Target, a tetratricopeptide repeat protein from Succinimonas amylolytica (possibly a single domain of it): MYDESGCFNLGHLYINGHGVRQDYQQAGTYFEKACNLSNGSVCIFIGNLYADGQGVKQDYHQAKTYYEKACNLNYGLGCRYLGNLYENGEGVRQNYQTAKEYYGKACDLGHQGGCDIYRELKQKGY

Starting design, a 73-residue minibinder: MPLTRRERLLRRKARIERGAAKNEEVIREAEEEYARTGDPKAGENARYLRAFLSLNPARERVEAIERILREEQ

This is the structural model for those sequences.
């Protein structure tokens, strides 16, 4: 079994086709393993790759999945990025109330950026 | 009305730039955690993710788009 860095590097190799045939589905499998073997930082990073099409085909639904994993692991930044998806309607129907709830969770987990955005949305009546 | 090629390239560039900024935020938080706690996992994550960024530089992809945009002006 590969450790987290090995799994992440394998996912990247399958994205680029370096030494293996390019295979986005196999890359996704290794990224999922890397996220599951690490704290939530790797999950957020992989979510960012999908959200913005960084070496992978851009896919907000996949980004949401990885941000949810990080948020459930109590990584406040993961909760904030999940809130961003709902605020902007990226891969989900836009919903400011749901976004505010995720920003609030980020704040509760110690992420100050989440606190600031939560407060702004609450003041706007959400 | 469908997006022009220029509009698609500008949107792609903005996406790459936003992703790079978000990735730096993830790494900076891991570096700050390591500095604050001494947790070897946070330090390992920061080094590992930063090394990954050097293998897949957003700057080169942005520069390629910028070159195309300059040539179309």
């Amino acid at each position: 079994m590969y450790d987290e860095s090995g799994c992440f590097n394998l996912g990247h190799l399958y994205i680029n086709g370096h030494g293996v045939r390019q295979d986005y589905q196999q890359a996704g499998t290794y990224f999922e393993k890397a996220c599951n073997l690490s704290n939530g930082s790797v999950c957020i990073f992989i979510g960012n790759l999908y959200a913005d099409g960084q070496g992978v085909k851009q896919d907000y639904h996949q980004a949401k999945t990885y941000y949810e994993k990080a948020c459930n692991l109590n990584y406040g930044l993961g909760c904030r990025y999940l809130g961003n998806l709902y605020e902007n309607g990226e891969g989900v129907r836009q919903n400011y109330q749901t976004a505010k709830e995720y920003y609030g969770k980020a704040c509760d987990l110690g992420h100050q950026g989440g606190c600031d955005i939560y407060r702004e949305l609450k003041q706007k009546g959400y | 009305m469908p997006l022009t090629r220029r509009e698609r390239l500008l949107r792609r560039k903005a996406r790459i730039e936003r992703g790079a900024a978000k990735n730096e935020e993830v790494i900076r938080e891991a570096e700050e955690e390591y500095a604050r706690t001494g947790d070897p996992k946070a330090g390992e994550n920061a080094r590992y993710l930063r090394a990954f960024l050097s293998l897949n530089p957003a700057r080169e992809r942005v520069e390629a788009i910028e070159r195309i945009l300059r040539e179309e002006q």

The site was a largely helical surface of the target, with Phe8, His12, Ile44, Phe45 and Leu49 lying among polar residues such as Asn48 and Gln54 and the acidic Asp3, Glu4 and Asp52. The starting binder met it with its first two helices. All structures and binding effects described here were computed, not measured, and may be mistaken.

In trial 1, Asn23→Tyr + Phe52→Arg + Asn56→Ser compromised predicted affinity. Binder Tyr23 made new hydrogen bonds, but Arg52 lost the packing that phenylalanine had against target Phe45 and Leu49, and Ser56 had no steady contact. The pose also shifted. Putting a charge on that nonpolar patch was a plausible cost, though no substitution was isolated.

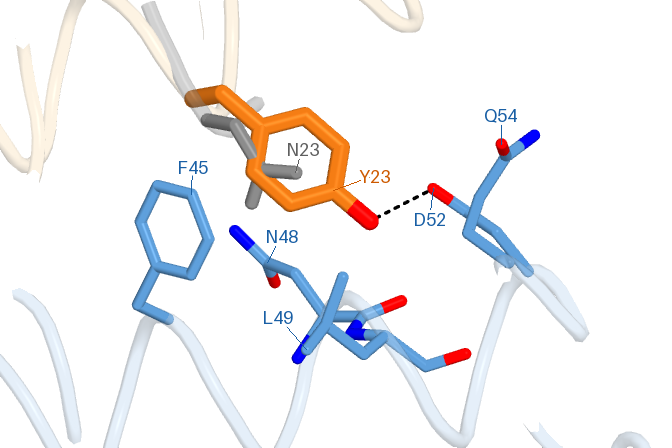
Asn23→Tyr near target Phe45, Asn48, Leu49, Asp52 and Gln54, with the old side chain gray, the new one orange and target residues blue. Here and below, any dashes link polar atoms that lie close in one sampled model; the text follows the consensus of the predictions, so the two can differ.

With Glu25→Leu in place in trial 2, the binder was predicted to match the starting design, still the best so far. Leucine kept the helix 1 packing on target Leu77 but gave up a salt bridge to Arg80 and a hydrogen bond to Tyr81. Those polar links apparently contributed little on balance.

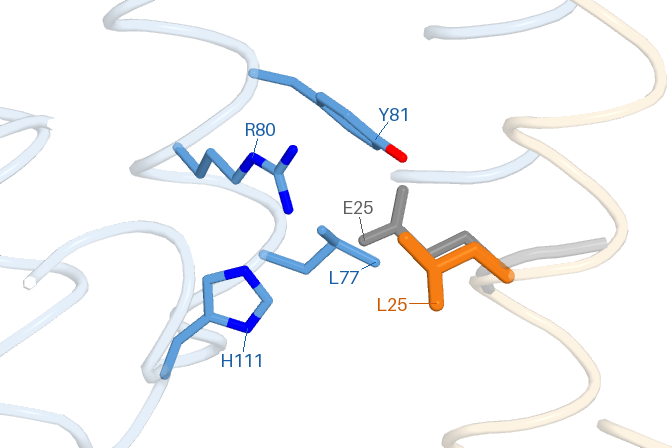
Glu25→Leu beside target Leu77, Arg80, Tyr81 and His111.

Arg15→Asn, in trial 3, was computed to be binding-neutral. The helix 1 arginine had rested against target Asp52, while the shorter asparagine found no steady partner, so this contact seemed dispensable.

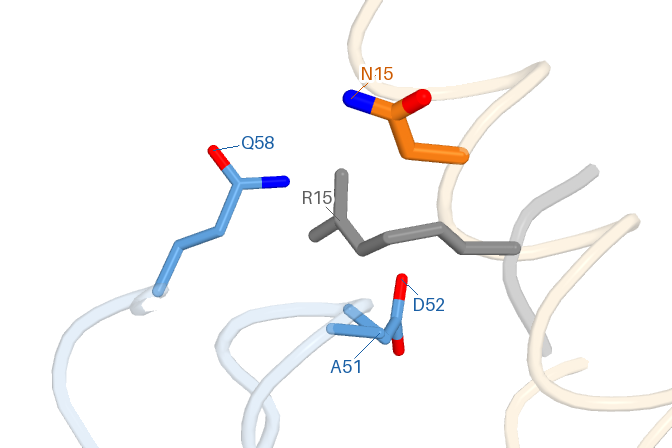
Arg15→Asn near target Ala51, Asp52 and Gln58.

What Ala30→Phe + Tyr48→Leu + Leu49→Met did to modelled binding in trial 4 was essentially nothing. Binder Phe30 reached target Ser41, and Met49 added target Val42 to its contact with Phe45, but binder Leu48 lost the tyrosine's packing on target Phe8. Gains and losses may have cancelled.

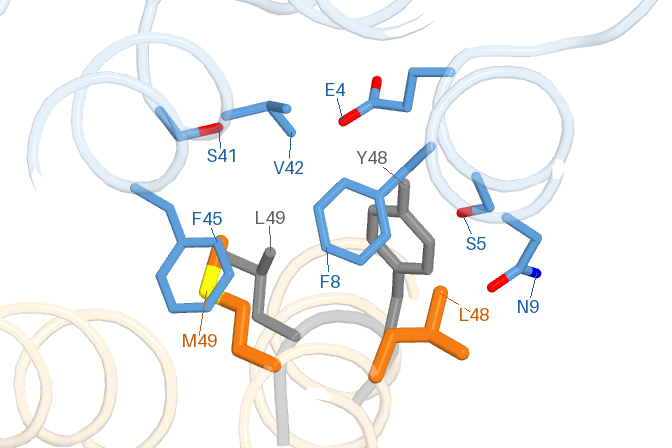
Tyr48→Leu + Leu49→Met with target Ser5, Phe8, Val42 and Phe45.

Trial 5 examined Glu25→Asn + Val26→Gln + Lys41→Glu + Leu53→Met, and the result was a large predicted loss relative to the best design so far. The variant could not be placed reliably on the target, so its contacts were unknown. The substitutions made a nonpolar contact with target Ile44 and Leu77 polar and replaced the lysine paired with target Glu4 by an acid; either might have hurt.

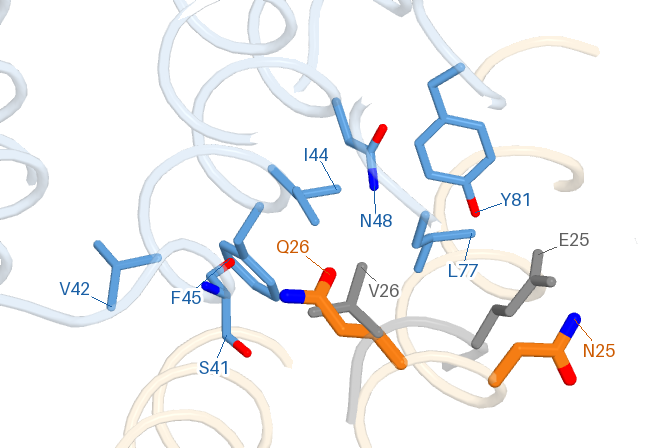
Val26→Gln + Glu25→Asn, laid onto the earlier design's pose, near target Ser41, Ile44, Leu77 and Tyr81.

Trial 6 put Arg18→Glu + Asn23→Phe + Asn45→Phe + Phe52→Val on the binder, and predicted binding went down. Binder Glu18 lost the salt bridge to target Asp52, and Phe23 exchanged hydrogen bonds for broader packing. The new ring at binder position 45 lay on target Val42, while the small Val52 no longer reached target Phe8 or Leu49. The added aromatics apparently did not make up for what was removed.

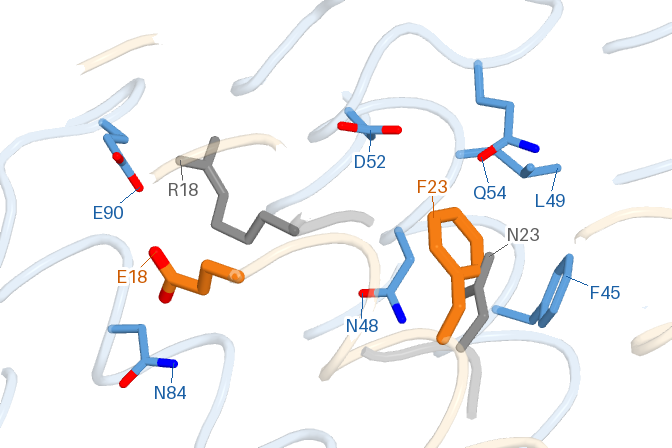
Asn23→Phe + Arg18→Glu near target Phe45, Asn48, Asp52, Gln54 and Glu90.

In trial 7, Gly19→Asn left predicted affinity unaltered. Glycine in helix 1 had only grazed the target, whereas asparagine lay against target Ala51 and Asp52 and hydrogen-bonded to the Ala51 backbone. That bond may merely have replaced one to water.

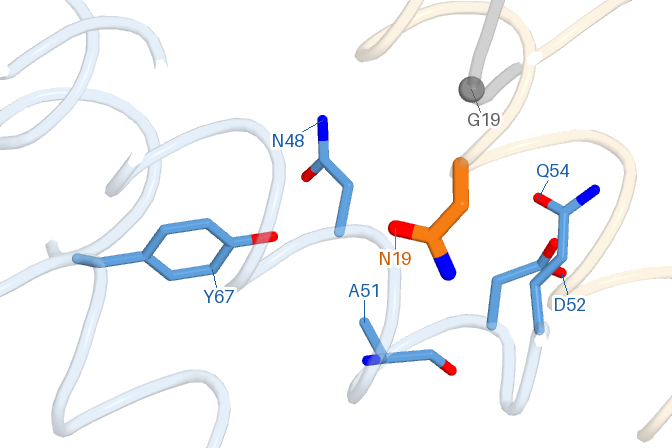
Gly19→Asn beside target Asn48, Ala51, Asp52 and Gln54.

With Asn23→Trp + Glu25→Arg + Asn45→His + Leu53→Tyr in trial 8, the binder was predicted to fall far short of the best design so far. No dependable bound arrangement emerged. Binder positions 23 and 53 had both touched target Phe45, so larger rings might have crowded it, and Arg25 put a positive charge where glutamate had paired with target Arg80. Both explanations remained conjecture.

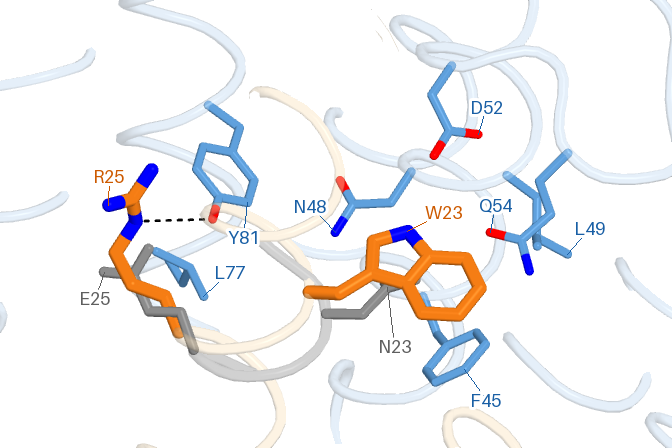
Asn23→Trp + Glu25→Arg with target Phe45, Asn48, Leu77 and Tyr81.

Val26→Gln alone, in trial 9, was a loss for predicted binding. Glutamine still touched target Ile44 and Leu77 and hydrogen-bonded to the Ser41 backbone, but binder Asn23 came off target Phe45. This patch seemed to prefer a branched hydrocarbon to an amide, which is costly to strip of water. The same substitution may have contributed to the outcome of trial 5.

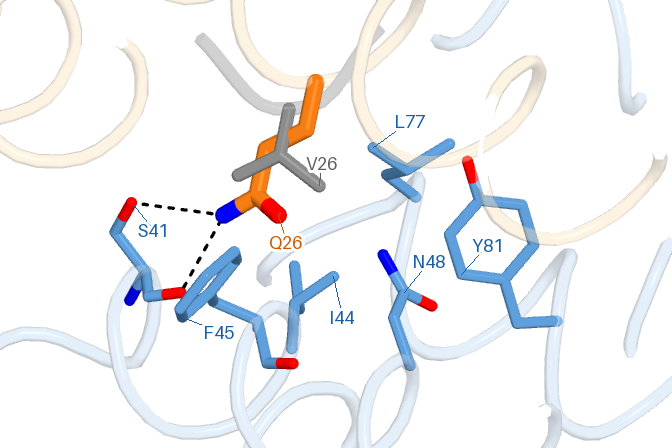
Val26→Gln among target Ser41, Ile44, Phe45 and Leu77.

What Leu55→Thr did to computed binding in trial 10 was improve it, and the variant replaced the starting design as the best so far. The helix 2 leucine had no steady target contact, and threonine only brushed target His12, which explained little. Elsewhere, binder Val26 and Ile27 gained packing on target Phe45, and binder Asn45 hydrogen-bonded to target Ser41, suggesting an indirect effect on how the helices settled.

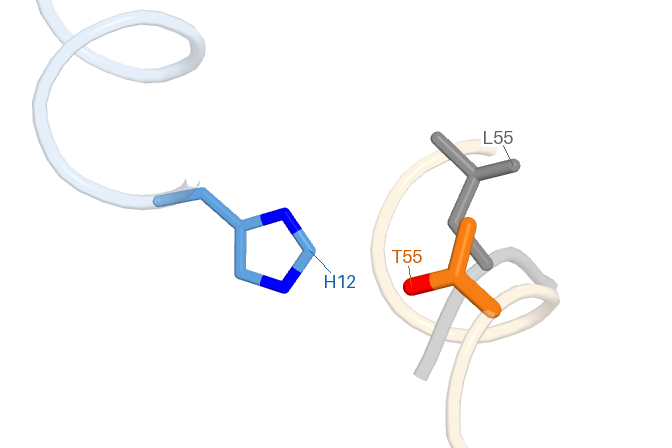
Leu55→Thr near target His12.

Trial 11 examined Val26→Ile + Ala42→Arg + Leu49→Met, and the result was a predicted gain, so these substitutions were carried forward with Thr55. Binder Ile26 kept valine's contacts with target Ser41, Ile44 and Phe45 and also reached Tyr75 and Leu77. Binder Met49 stayed on target Phe45, trading Phe8 for Ser41 and Val42, while Arg42 came only lightly against target Glu4 and Asn39. Fuller nonpolar packing was a reasonable explanation, but the credit could not be divided.

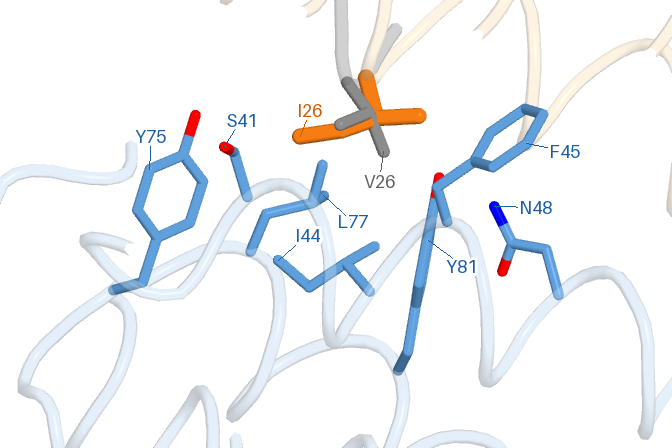
Val26→Ile among target Ser41, Ile44, Phe45, Tyr75 and Leu77.

Trial 12 put Phe52→His on the binder, and predicted binding fell sharply. The helix 2 phenylalanine had packed against target Phe8, His12, Ile15, Phe45 and Leu49. Histidine kept most of these neighbours and hydrogen-bonded to His12, but lost Ile15. The size of the drop suggested that this largely hydrophobic pocket needed a nonpolar ring, and that a smaller, polar one was a poor replacement.

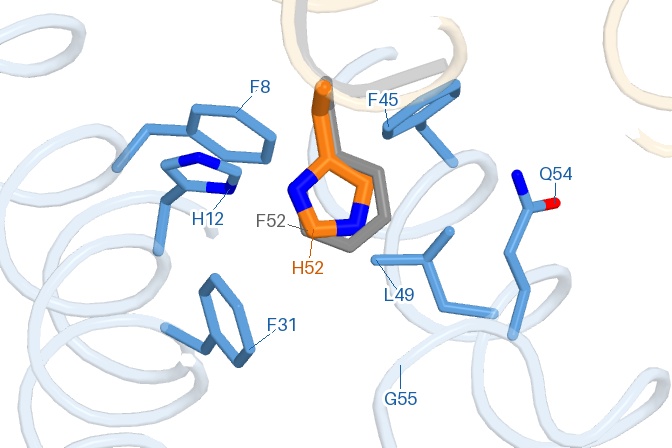
Phe52→His among target Phe8, His12, Phe45 and Leu49.

In trial 13, Arg18→Asn left modelled affinity unaltered. By then the helix 1 arginine was paired with target Glu90, and asparagine gave up that salt bridge without finding another partner. As at binder position 25, an ion pair appeared expendable, perhaps because water competed for it.

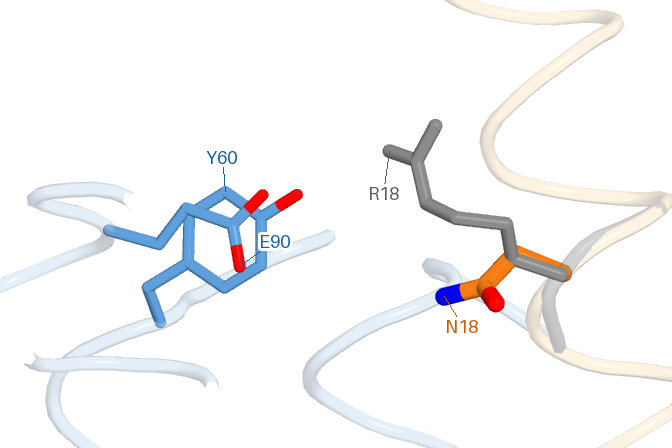
Arg18→Asn near target Tyr60 and Glu90.

With Lys22→Ile + Glu44→Arg + Asn45→Val + Ala51→Asn in trial 14, the binder was predicted to outperform the best design so far, and it took that place. Binder Glu44 had sat close to target Asp3, like charge against like; arginine made a salt bridge there and a hydrogen bond to target Ser5. Binder Val45 replaced hydrogen bonds with packing on target Glu4 and Ser5, while Ile22, which gave up lysine's hydrogen bonds, and Asn51 made only glancing contact. The pose shifted, bringing binder Ile16 onto target Asp52 and Ile27 back onto target Phe45. Relief of repulsion may have helped, but was not tested alone.

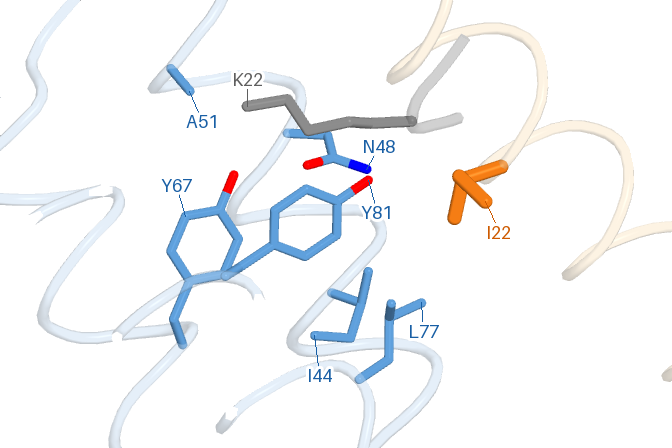
Lys22→Ile near target Ile44, Asn48, Tyr67, Leu77 and Tyr81.

Phe52→Gln, in trial 15, was a large loss for predicted binding. Glutamine hydrogen-bonded to target His12 and Asn16 and still touched Phe8 and Leu49, but no longer packed on His12, Ile15 or Gln54. Binder Ile26 also left target Phe45. As with histidine, new hydrogen bonds seemed unable to repay the loss of a hydrophobic ring.

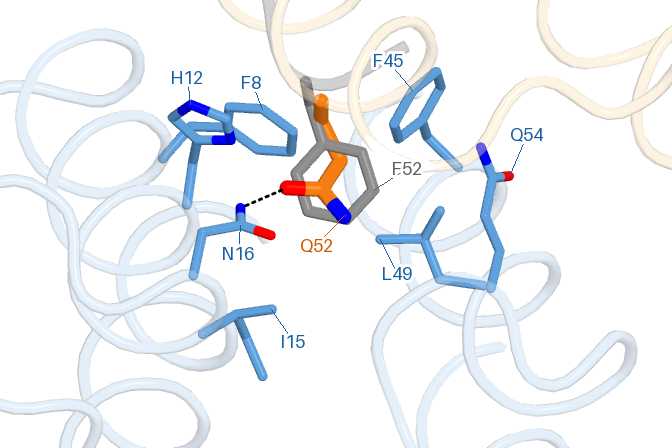
Phe52→Gln among target Phe8, His12, Ile15, Asn16 and Leu49.

What Arg44→Thr did to computed binding in trial 16 was next to nothing, and arginine was retained. Threonine lay against target Ser5 without the hydrogen bond or the salt bridge to target Asp3. If this position had helped in trial 14, removing the acid probably mattered more than adding a base.

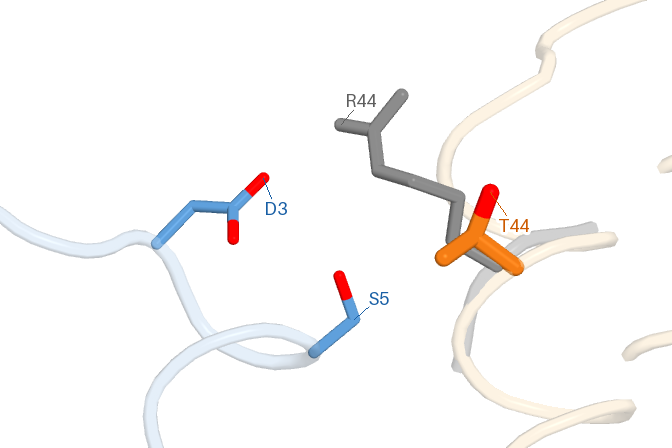
Arg44→Thr beside target Asp3 and Ser5.

Trial 17 examined Arg12→Lys + Asn23→Ser + Arg44→Pro + Arg61→Pro, and the result was a predicted loss against the best design so far. Binder Lys12 and Pro61 lacked the arginines' hydrogen bonds to the target backbone around Asp52, Ser23 lost those to target Phe45 and Asn48, and Pro44 lost the pairing with target Asp3. Prolines might also have strained helices 2 and 3, so the cause was unresolved.

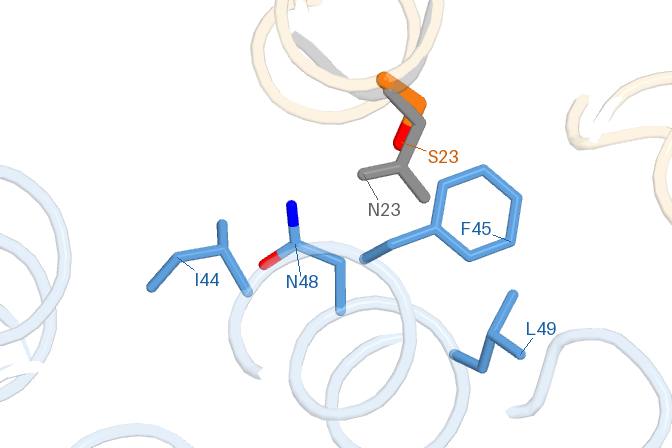
Asn23→Ser near target Ile44, Phe45, Asn48 and Leu49.

Trial 18 put Ile27→Arg + Met49→Gln + Arg61→Met on the binder, and predicted binding dropped. Binder Arg27 lost isoleucine's contact with target Phe45, and Gln49 set an amide against target Phe8 and Phe45. Binder Met61 traded a hydrogen bond to the target Asp52 backbone for packing on Gly53 and Gln54. Poorer nonpolar cover of Phe45 was a plausible cause, though not an isolated one.

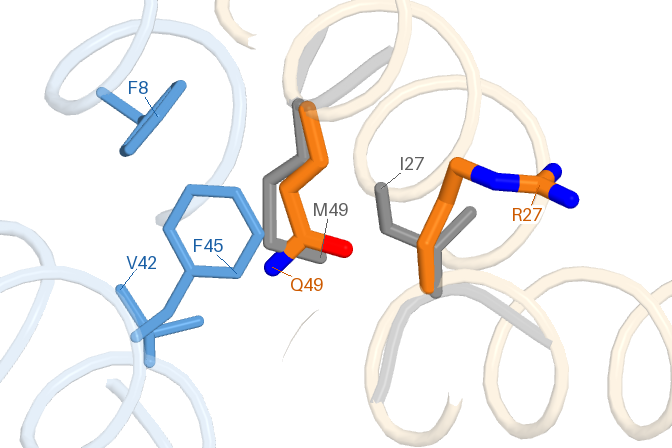
Met49→Gln + Ile27→Arg with target Phe8, Val42 and Phe45.

In trial 19, Arg12→Leu + Tyr48→Leu + Ala51's replacement, Asn51→Arg, + Phe52→Ile severely compromised predicted affinity. Binder Leu12 lost the backbone hydrogen bonds to target Ala51 and Asp52, Leu48 left target Ser5, and Arg51 gained a hydrogen bond to target Asn9. Binder Ile52 touched target Phe45 but missed Ile15, Leu49 and Gln54, while binder Ile26 and Ile27 both came off Phe45. Although the causes were mixed, the result fitted the idea that position 52 needed the size and flat face of phenylalanine as well as its hydrophobicity.

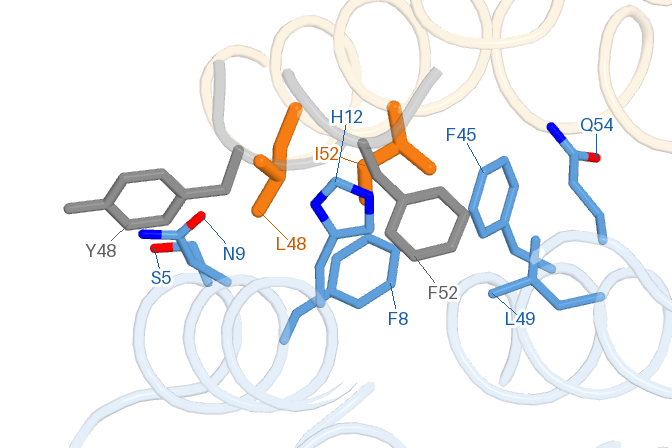
Phe52→Ile + Tyr48→Leu with target Ser5, Phe8, Asn9, His12, Phe45 and Leu49.

The best design overall came from trial 14 and carried Lys22→Ile + Val26→Ile + Ala42→Arg + Glu44→Arg + Asn45→Val + Leu49→Met + Ala51→Asn + Leu55→Thr. It was predicted to bind far better than the starting design, with a confidently modelled interface.

Final design: MPLTRRERLLRRKARIERGAAINEEIIREAEEEYARTGDPKRGRVARYMRNFLSTNPARERVEAIERILREEQ

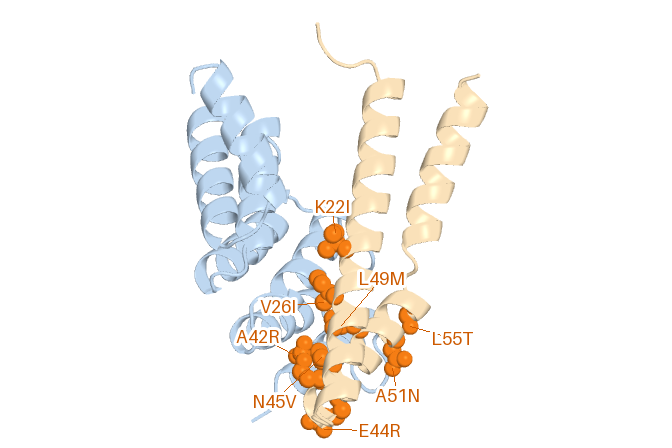
The whole final complex, with the target pale blue, the binder pale orange and side chains that differ from the start shown as orange spheres.

Above all, the predictions favored phenylalanine at binder position 52, against target Phe8, His12, Ile15 and Leu49. Histidine or glutamine alone was very costly there, and every combination with arginine, valine or isoleucine also fared worse. They next favored nonpolar cover of target Ile44 and Phe45, led by valine or isoleucine at binder position 26 and supported by Ile27, Met49 and Leu53. Binder Tyr48 lay on target Phe8, and threonine was preferred to leucine at binder position 55.

Around that core, the predictions favored keeping binder Asn23, Arg12 and Arg61, which hydrogen-bonded to the target backbone, although these were only ever changed in combinations. Near target Asp3 and Glu4, the best design placed Arg44 and Arg42, with threonine serving about as well at 44. Binder positions 15, 18, 19 and 25 tolerated the single substitutions tried. The things to avoid, on these predictions, were polar side chains at binder positions 26 and 52, trading hydrophobic packing for extra hydrogen bonds and, more tentatively, acids facing the target's acidic patch.